Scientist: The target is a Neisseria cold-shock protein: MRYYGTITRWNSKRGFGAATIEDTGQEIFLALAAFTTLTRLPAEGQHISFNITEGRRGRKEAENVCFTLDCADCFDVLVPPPKNPSPANRPSSA

The starting nanobody, numbered sequentially: DVQLQASGGGSVQAGGSLRLSCVASQNIDDDYLLGWYRQVPGSQRERVALIYGEYIHIAGSVEGRFTISRDNAKNSIYLQMNNLKPEDSAVYYCRALYNGDYWGQGTQVTVSS

Modelled complex:
Amino acid sequence: MRYYGTITRWNSKRGFGAATIEDTGQEIFLALAAFTTLTRLPAEGQHISFNITEGRRGRKEAENVCFTLDCADCFDVLVPPPKNPSPANRPSSA
Amino acid sequence: DVQLQASGGGSVQAGGSLRLSCVASQNIDDDYLLGWYRQVPGSQRERVALIYGEYIHIAGSVEGRFTISRDNAKNSIYLQMNNLKPEDSAVYYCRALYNGDYWGQGTQVTVSS
Repeated sequence: MRYYGTITRWNSKRGFGAATIEDTGQEIFLALAAFTTLTRLPAEGQHISFNITEGRRGRKEAENVCFTLDCADCFDVLVPPPKNPSPANRPSSA
Repeated sequence: DVQLQASGGGSVQAGGSLRLSCVASQNIDDDYLLGWYRQVPGSQRERVALIYGEYIHIAGSVEGRFTISRDNAKNSIYLQMNNLKPEDSAVYYCRALYNGDYWGQGTQVTVSS
């Protein structure tokens, strides 16, 4: 099941924080590695979509996290496309 | 612009070790997300390791065998690869992400059985 929310806490030194589900206000644990594609650094106020899973300690946490700015299917067409990446001598990233 | 120069690849027999290095052209600090990725021809690029501030993530496929580290004084990122397996053969790319998204040119790792 896909959820939509906002990053409401982010610790840039430790690489984790919380996402708050839009409909319910429930906070979900969010780690940097849960982002499938990192086009930018996470920050408070960013809109994301994600699935919820149980982590190793049984706590619910976000997985397959995507910035909604990067997903045309997630929001309307007002989200601008990312700028072109650096020169072609590096592999493309998703 | 940050330019990244990757080195340390080569050929090694299975069970061996290699240490990859990536040197940045200017200071990189704890605000940068740094990482190592790898790609085999015909496959999608795979995330291997990330370091961001105190946060370290290692991909499950290499957990216990690979370690990522940084040396801010040398503007360098390292990937220590132990107990190498043939499936680790790939081109390894370092990455630095902050306001821009920068990639190294890649270094080939070849592990023979």

Colleague: Every structure and binding effect here is a computed prediction, not a measurement.

Scientist: What is your best estimate of how p.Gly53Asn with p.Tyr98Lys affects binding?

Colleague: Strengthens it, by this estimate, making this variant the baseline. In CDR2, Gly53 only grazes target Lys13, whereas asparagine packs against Ser12 and Lys13 and hydrogen-bonds to Ser12's backbone. In CDR3, lysine gives up most of tyrosine's contact with target Leu41. The pose shifts, and binder Leu50 leaves target Leu32. The new bond may help, but neither swap is isolated.

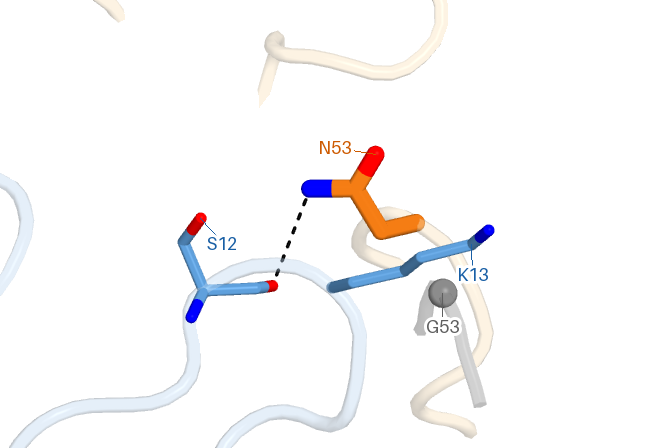
The p.Gly53Asn swap by target Ser12 and Lys13, with the old side chain gray, the new orange and the target blue. Dashes in these pictures mark polar contacts in a single prediction; the discussion ignores those that don't recur across predictions.

Scientist: Does p.Tyr52Trp with p.Lys98Tyr weaken or strengthen the association?

Colleague: Weakens it greatly, in the prediction. CDR2's Tyr52 rests against target Ser12, Leu32 and Leu41. Tryptophan adds Trp10 and Pro42, but the pose moves, perhaps to fit its bulk. The restored Tyr98 only brushes target Leu41.

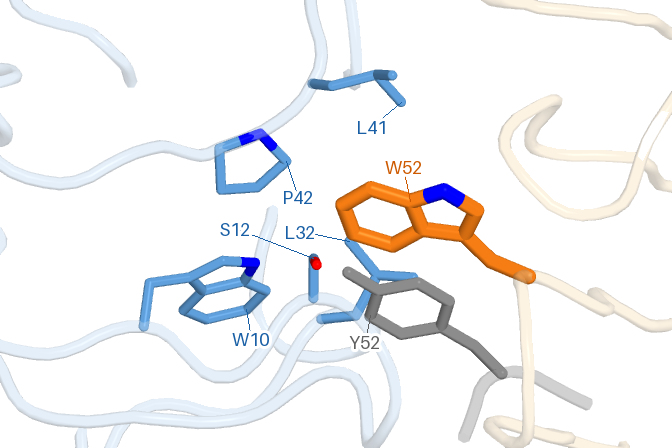
The p.Tyr52Trp swap among target Trp10, Ser12, Leu32, Leu41 and Pro42.

Scientist: After p.Tyr52Arg and p.Leu97Thr, does the nanobody bind more or less avidly?

Colleague: Far less, the model suggests, and no reliable pose emerges. CDR3's Leu97 normally lies along the target loop from Leu38 to Leu41. Shortening it while putting a charge at 52 probably undermines hydrophobic packing.

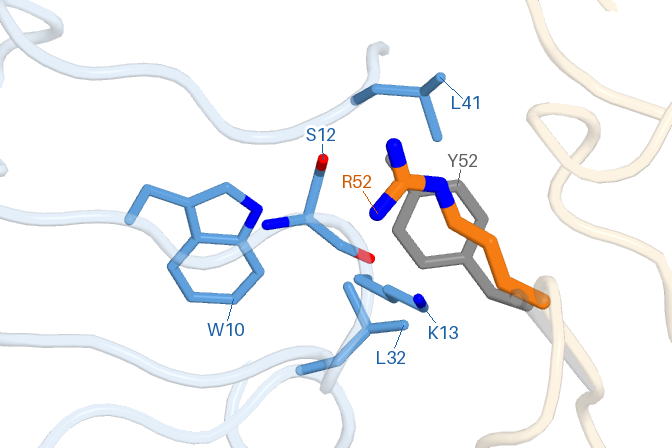
The p.Tyr52Arg swap on the earlier pose, near target Ser12, Leu32 and Leu41.

Scientist: Would you estimate that p.Glu54Asp strengthens, weakens or preserves binding?

Colleague: Preserves it, by this estimate, so the baseline keeps glutamate. Either acid at this CDR2 position packs against target Lys13, with a salt bridge and a backbone-to-backbone hydrogen bond. The shorter chain apparently reaches well enough.

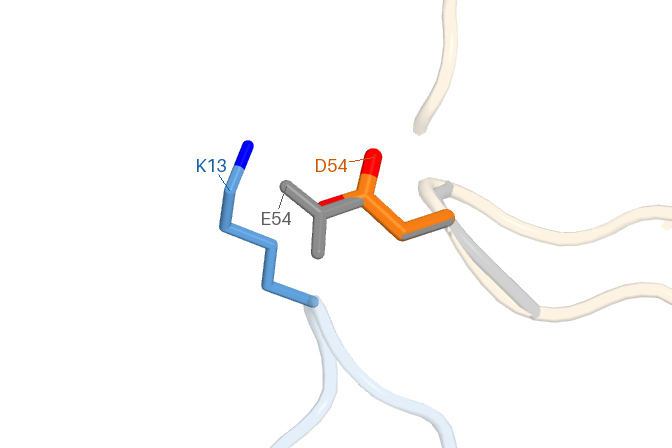
The p.Glu54Asp swap beside target Lys13.

Scientist: Does p.Leu97Trp with p.Lys98Tyr loosen or tighten the association?

Colleague: Loosens it sharply in the model, leaving the placement uncertain. Tryptophan may be too large for leucine's spot against target Leu38 to Leu41, though Tyr98 could contribute.

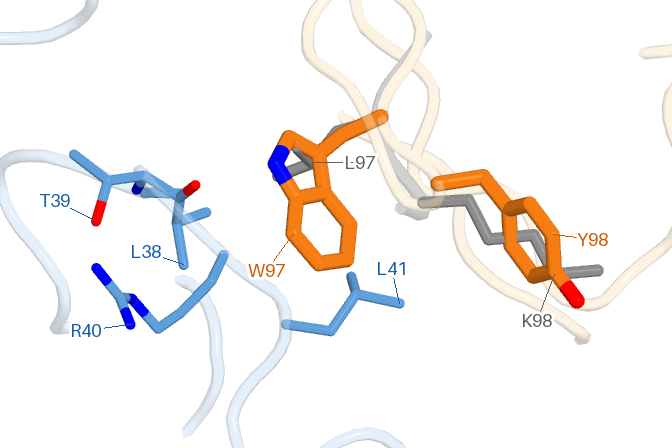
The p.Leu97Trp and p.Lys98Tyr swaps on the earlier pose, near target Leu38 to Leu41.

Scientist: Is binding more or less avid after p.Tyr52Arg and p.Asp101Pro?

Colleague: Much less, predictions say, again without a dependable pose. Arginine would put a charge beside the target's leucines. Asp101 has no lasting target contact, but proline could distort CDR3.

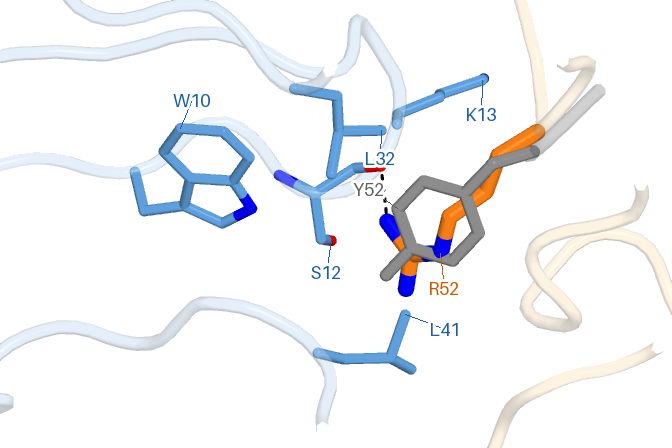
The p.Tyr52Arg swap near target Ser12, Leu32 and Leu41.

Scientist: Your best estimate for p.Tyr52Phe with p.Arg95Asp?

Colleague: Weaker binding, by this estimate. Phenylalanine keeps tyrosine's partners, but aspartate loses the hydrogen bond from CDR3's Arg95 to the target's Leu38 backbone. The pose shifts, bringing binder Leu33 against that leucine. I suspect the lost bond, though the swaps come together.

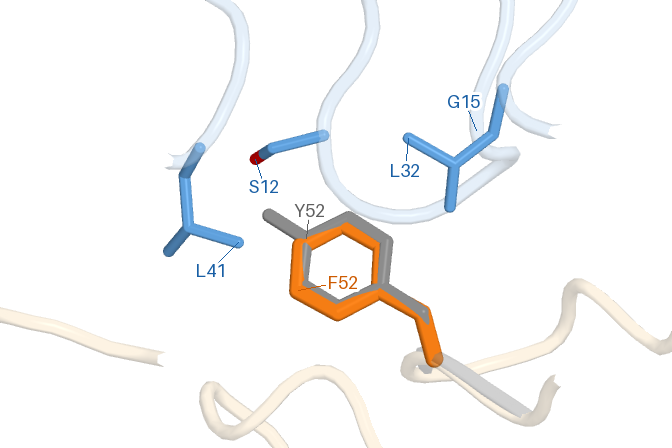
The p.Tyr52Phe swap by target Ser12, Leu32 and Leu41.

Scientist: Do p.Leu97Phe and p.Asp101Ala weaken or strengthen the association?

Colleague: They weaken it severely in the prediction, with no convincing pose. A rigid ring may fit the target's Leu38 loop poorly, or Asp101 may support CDR3's shape.

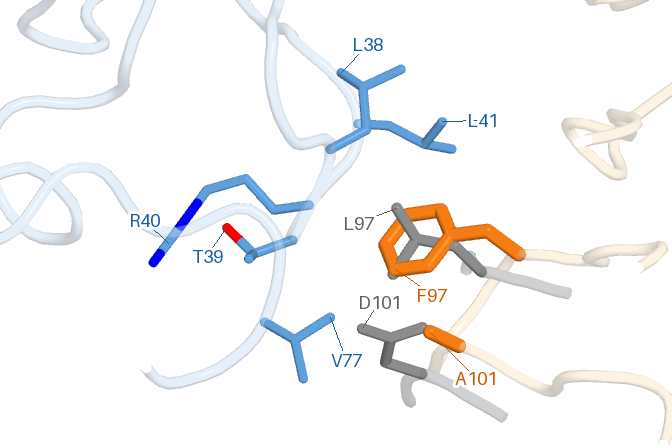
The p.Leu97Phe and p.Asp101Ala swaps near target Leu38 to Leu41 and Val77.

Scientist: After p.Arg95Ala alone, is binding more or less avid?

Colleague: Far less avid, as modelled. Alanine loses the bond to target Leu38, and the pose shifts. This single swap suggests that arginine's long, hydrogen-donating side chain is an anchor.

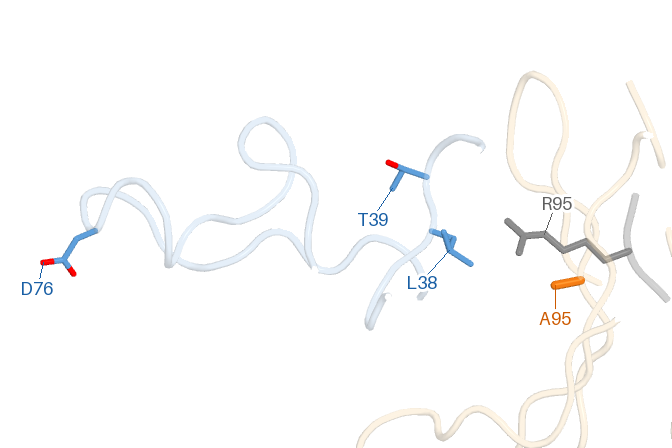
The p.Arg95Ala swap near target Leu38, Thr39 and Asp76.

Scientist: How do you estimate p.Tyr52Trp performs by itself?

Colleague: It weakens predicted binding, though less than when paired with p.Lys98Tyr. Tryptophan again reaches target Trp10 and Pro42, but the pose moves and binder Tyr55 loses its packing against target Ala33. Extra contact here seems to cost a neighbor its fit.

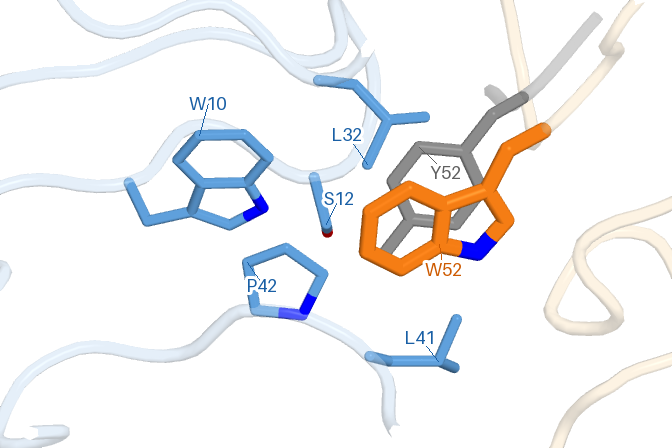
The p.Tyr52Trp swap among target Trp10, Ser12, Leu32, Leu41 and Pro42.

Scientist: Does p.Tyr55Asp with p.Arg95Phe strengthen or weaken the association?

Colleague: Weakens it drastically in the model, which cannot settle on a pose. CDR2's Tyr55 normally covers target Arg14, Gly15, Leu32 and Ala33, bonding to Ala33's backbone. Aspartate lacks that broad ring, and phenylalanine cannot supply Arg95's hydrogen bond.

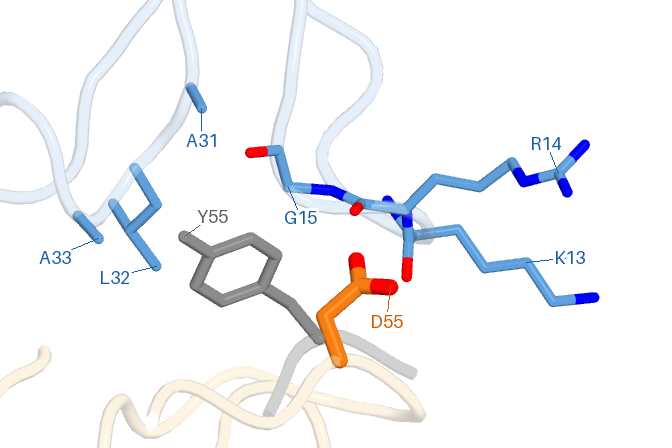
The p.Tyr55Asp swap on the earlier pose, near target Arg14, Gly15, Leu32 and Ala33.

Scientist: With p.Asp31Glu and p.Tyr55Val, is binding more or less avid?

Colleague: Less avid, by prediction. Either acid at 31, in CDR1, merely skims target Leu41. Valine keeps only target Arg14 and loses the Ala33 bond, the likelier cause. The pose shifts, and framework Trp103 picks up target Pro87.

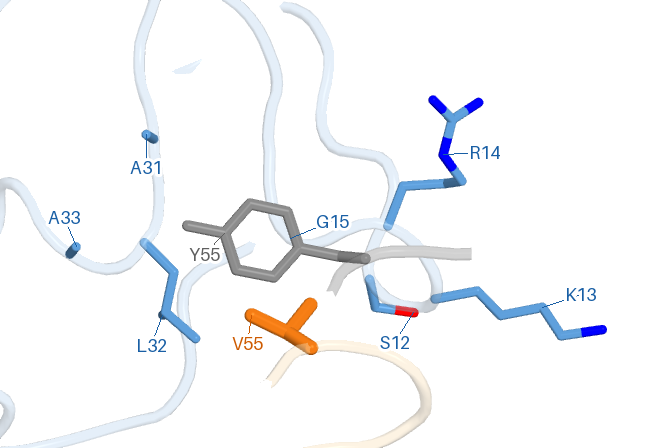
The p.Tyr55Val swap near target Arg14, Gly15, Leu32 and Ala33.

Scientist: What is your estimate for p.Tyr32Trp with p.Leu33Phe?

Colleague: Stronger binding, by this estimate, and this becomes the baseline. In CDR1, Phe33 keeps target Leu32 and trades Leu41 for Leu38, while the shifted pose brings binder Leu50 against target Ala33. The ring may suit those leucines. Neither residue at binder position 32 makes steady contact, but an indirect contribution remains possible.

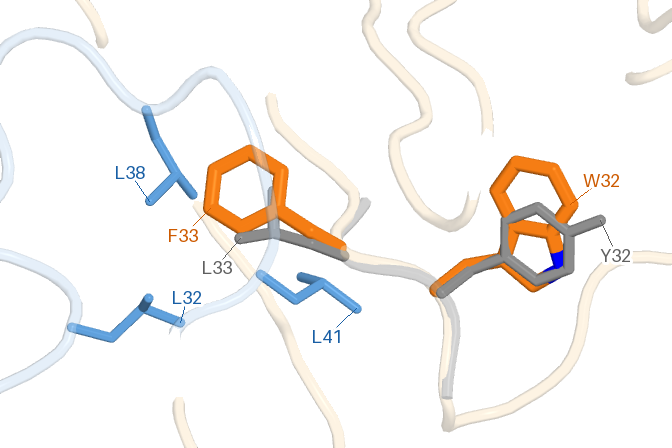
The p.Leu33Phe and p.Tyr32Trp swaps near target Leu32, Leu38 and Leu41.

Scientist: Does p.Tyr55Phe with p.Arg95Gln weaken or strengthen the association?

Colleague: Weakens it, as computed. Glutamine retains the bond to target Leu38. Phenylalanine keeps most of the packing but, in a shifted pose, loses target Ala31, which Tyr55 now touches, and the Ala33 bond. That points to tyrosine's hydroxyl, without clearing glutamine.

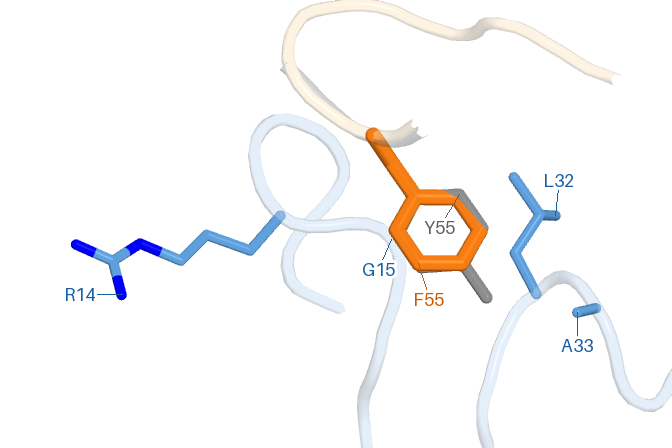
The p.Tyr55Phe swap by target Arg14, Gly15, Leu32 and Ala33.

Scientist: After p.Leu50Lys and p.Leu97Arg, is binding more or less avid?

Colleague: Far less, the model indicates, with no trustworthy pose. CDR2's Leu50 rests on target Ala33, and Leu97 on Leu38, Thr39 and Arg40. Both become positive, which probably spoils the packing and may repel Arg40.

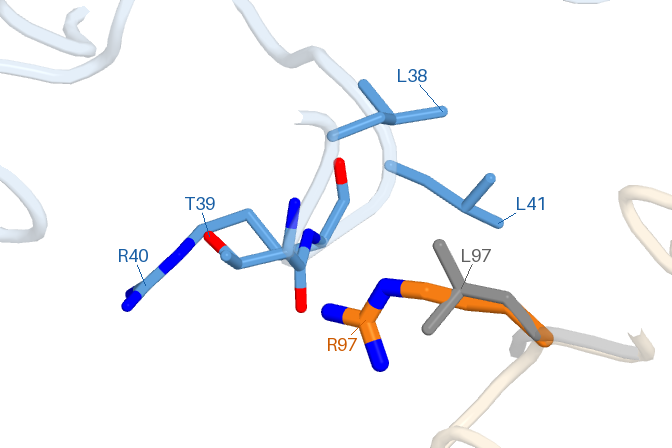
The p.Leu97Arg swap on the earlier pose, near target Leu38 to Leu41.

Scientist: Would you estimate that p.Leu34Lys strengthens, weakens or preserves binding?

Colleague: Strengthens it, by this estimate, so it joins the baseline. Neither side chain at this CDR1 position steadily touches the target, so the contacts leave the gain unexplained.

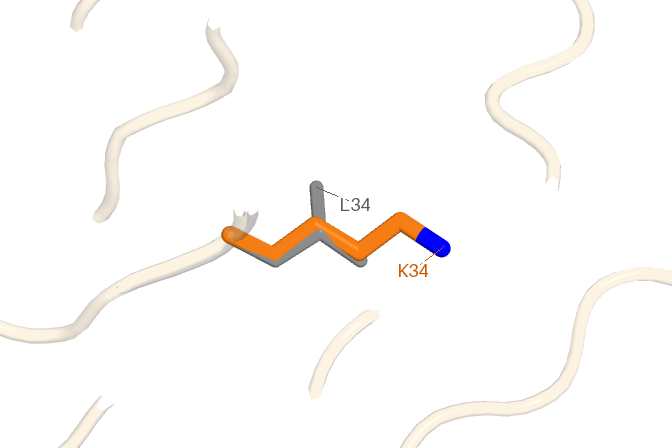
The p.Leu34Lys swap, with no target residue close enough to draw.

Scientist: Does p.Arg95Ser tighten or loosen the association?

Colleague: Loosens it, in the prediction. Serine is polar but apparently too short to reach target Leu38. As the pose shifts, binder Leu97 regains target Leu41, while binder Asn53 loses its packing against target Ser12.

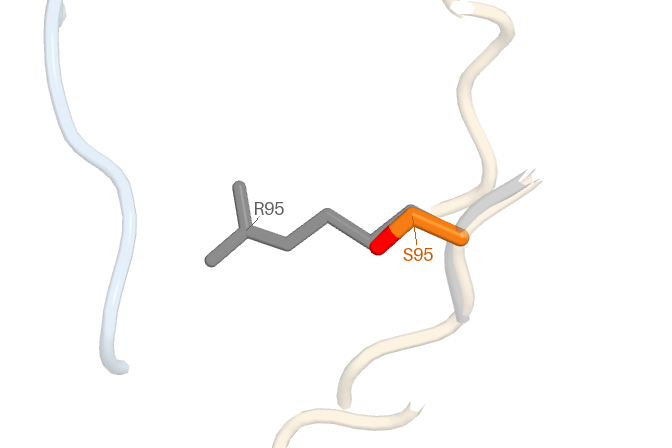
The p.Arg95Ser swap, with no target residue near enough to show.

Scientist: And after p.Tyr55Pro, more or less avid?

Colleague: Far less, as modelled, and the pose is unresolved. Proline offers neither the ring that spans target Arg14, Gly15 and Ala31 to Ala33 nor the hydroxyl, and it may bend CDR2.

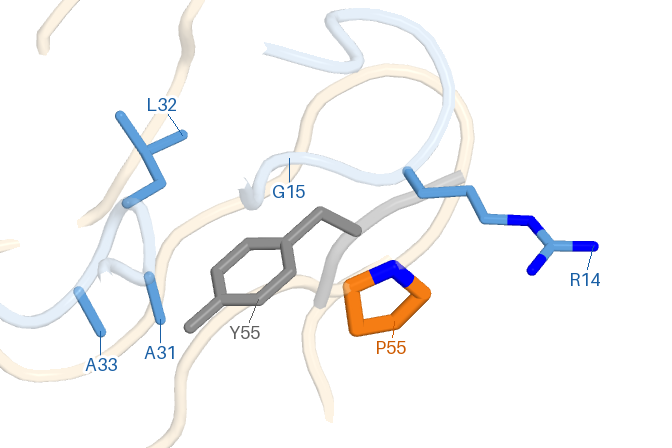
The p.Tyr55Pro swap on the earlier pose, near target Arg14, Gly15 and Ala31 to Ala33.

Scientist: What is your best estimate for p.Glu54Tyr with p.Leu97Glu?

Colleague: Much weaker binding, by this estimate, in a different pose. Tyr54 abandons target Lys13 for Leu32 and Ala33, bonding to Ala33's backbone. Glu97 forms a salt bridge with target Arg40 and bonds to Leu41's backbone, but loses the packing along Leu38 to Arg40. The new contacts apparently cannot replace the old.

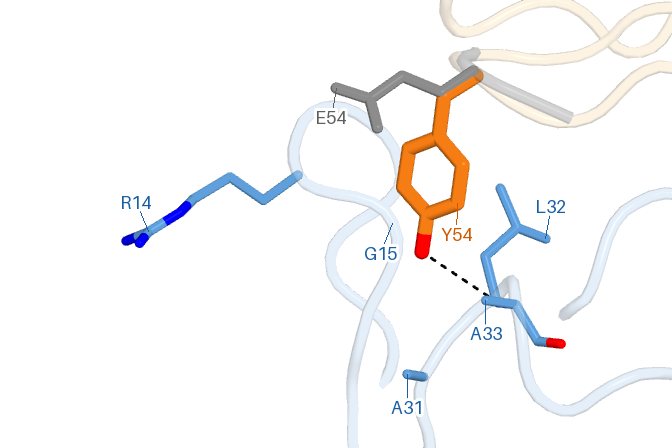
The p.Glu54Tyr swap near target Arg14, Gly15, Leu32 and Ala33.

Scientist: Which design is best overall?

Colleague: The one carrying p.Tyr32Trp, p.Leu33Phe, p.Leu34Lys, p.Gly53Asn and p.Tyr98Lys, predicted to bind far better than the start: DVQLQASGGGSVQAGGSLRLSCVASQNIDDDWFKGWYRQVPGSQRERVALIYNEYIHIAGSVEGRFTISRDNAKNSIYLQMNNLKPEDSAVYYCRALKNGDYWGQGTQVTVSS

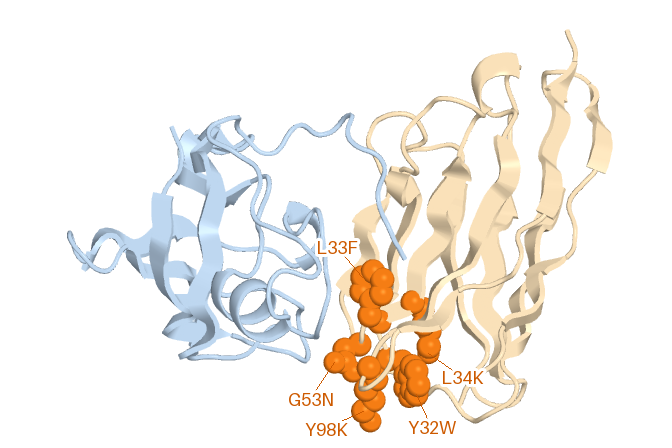
The final complex, with the target pale blue, the binder pale orange and changed side chains as orange spheres.

Scientist: So what does this target want from a binder?

Colleague: The predictions favor hydrophobic packing around its Leu32, Leu38 and Leu41, edged by hydrogen bonds to its backbone. On the binder, that means a tyrosine-sized ring at 52, Tyr55 with its hydroxyl, leucine at 97 and the long reach of Arg95. Asn53 and either acid at 54 suit the target's Ser12 and Lys13, while framework Arg47, never varied, bonds to the backbone of target Ala33 and Phe35. Phe33 and Asn53 each arrive with a partner swap, so their credit is shared, and Lys34 helps for reasons unseen.

The predictions disfavor tryptophan at 52, short side chains at 95 and proline at 55. Charges at 50, 52 or 97, and every other replacement tried at 55 or 97, also fare poorly, though only tested in pairs.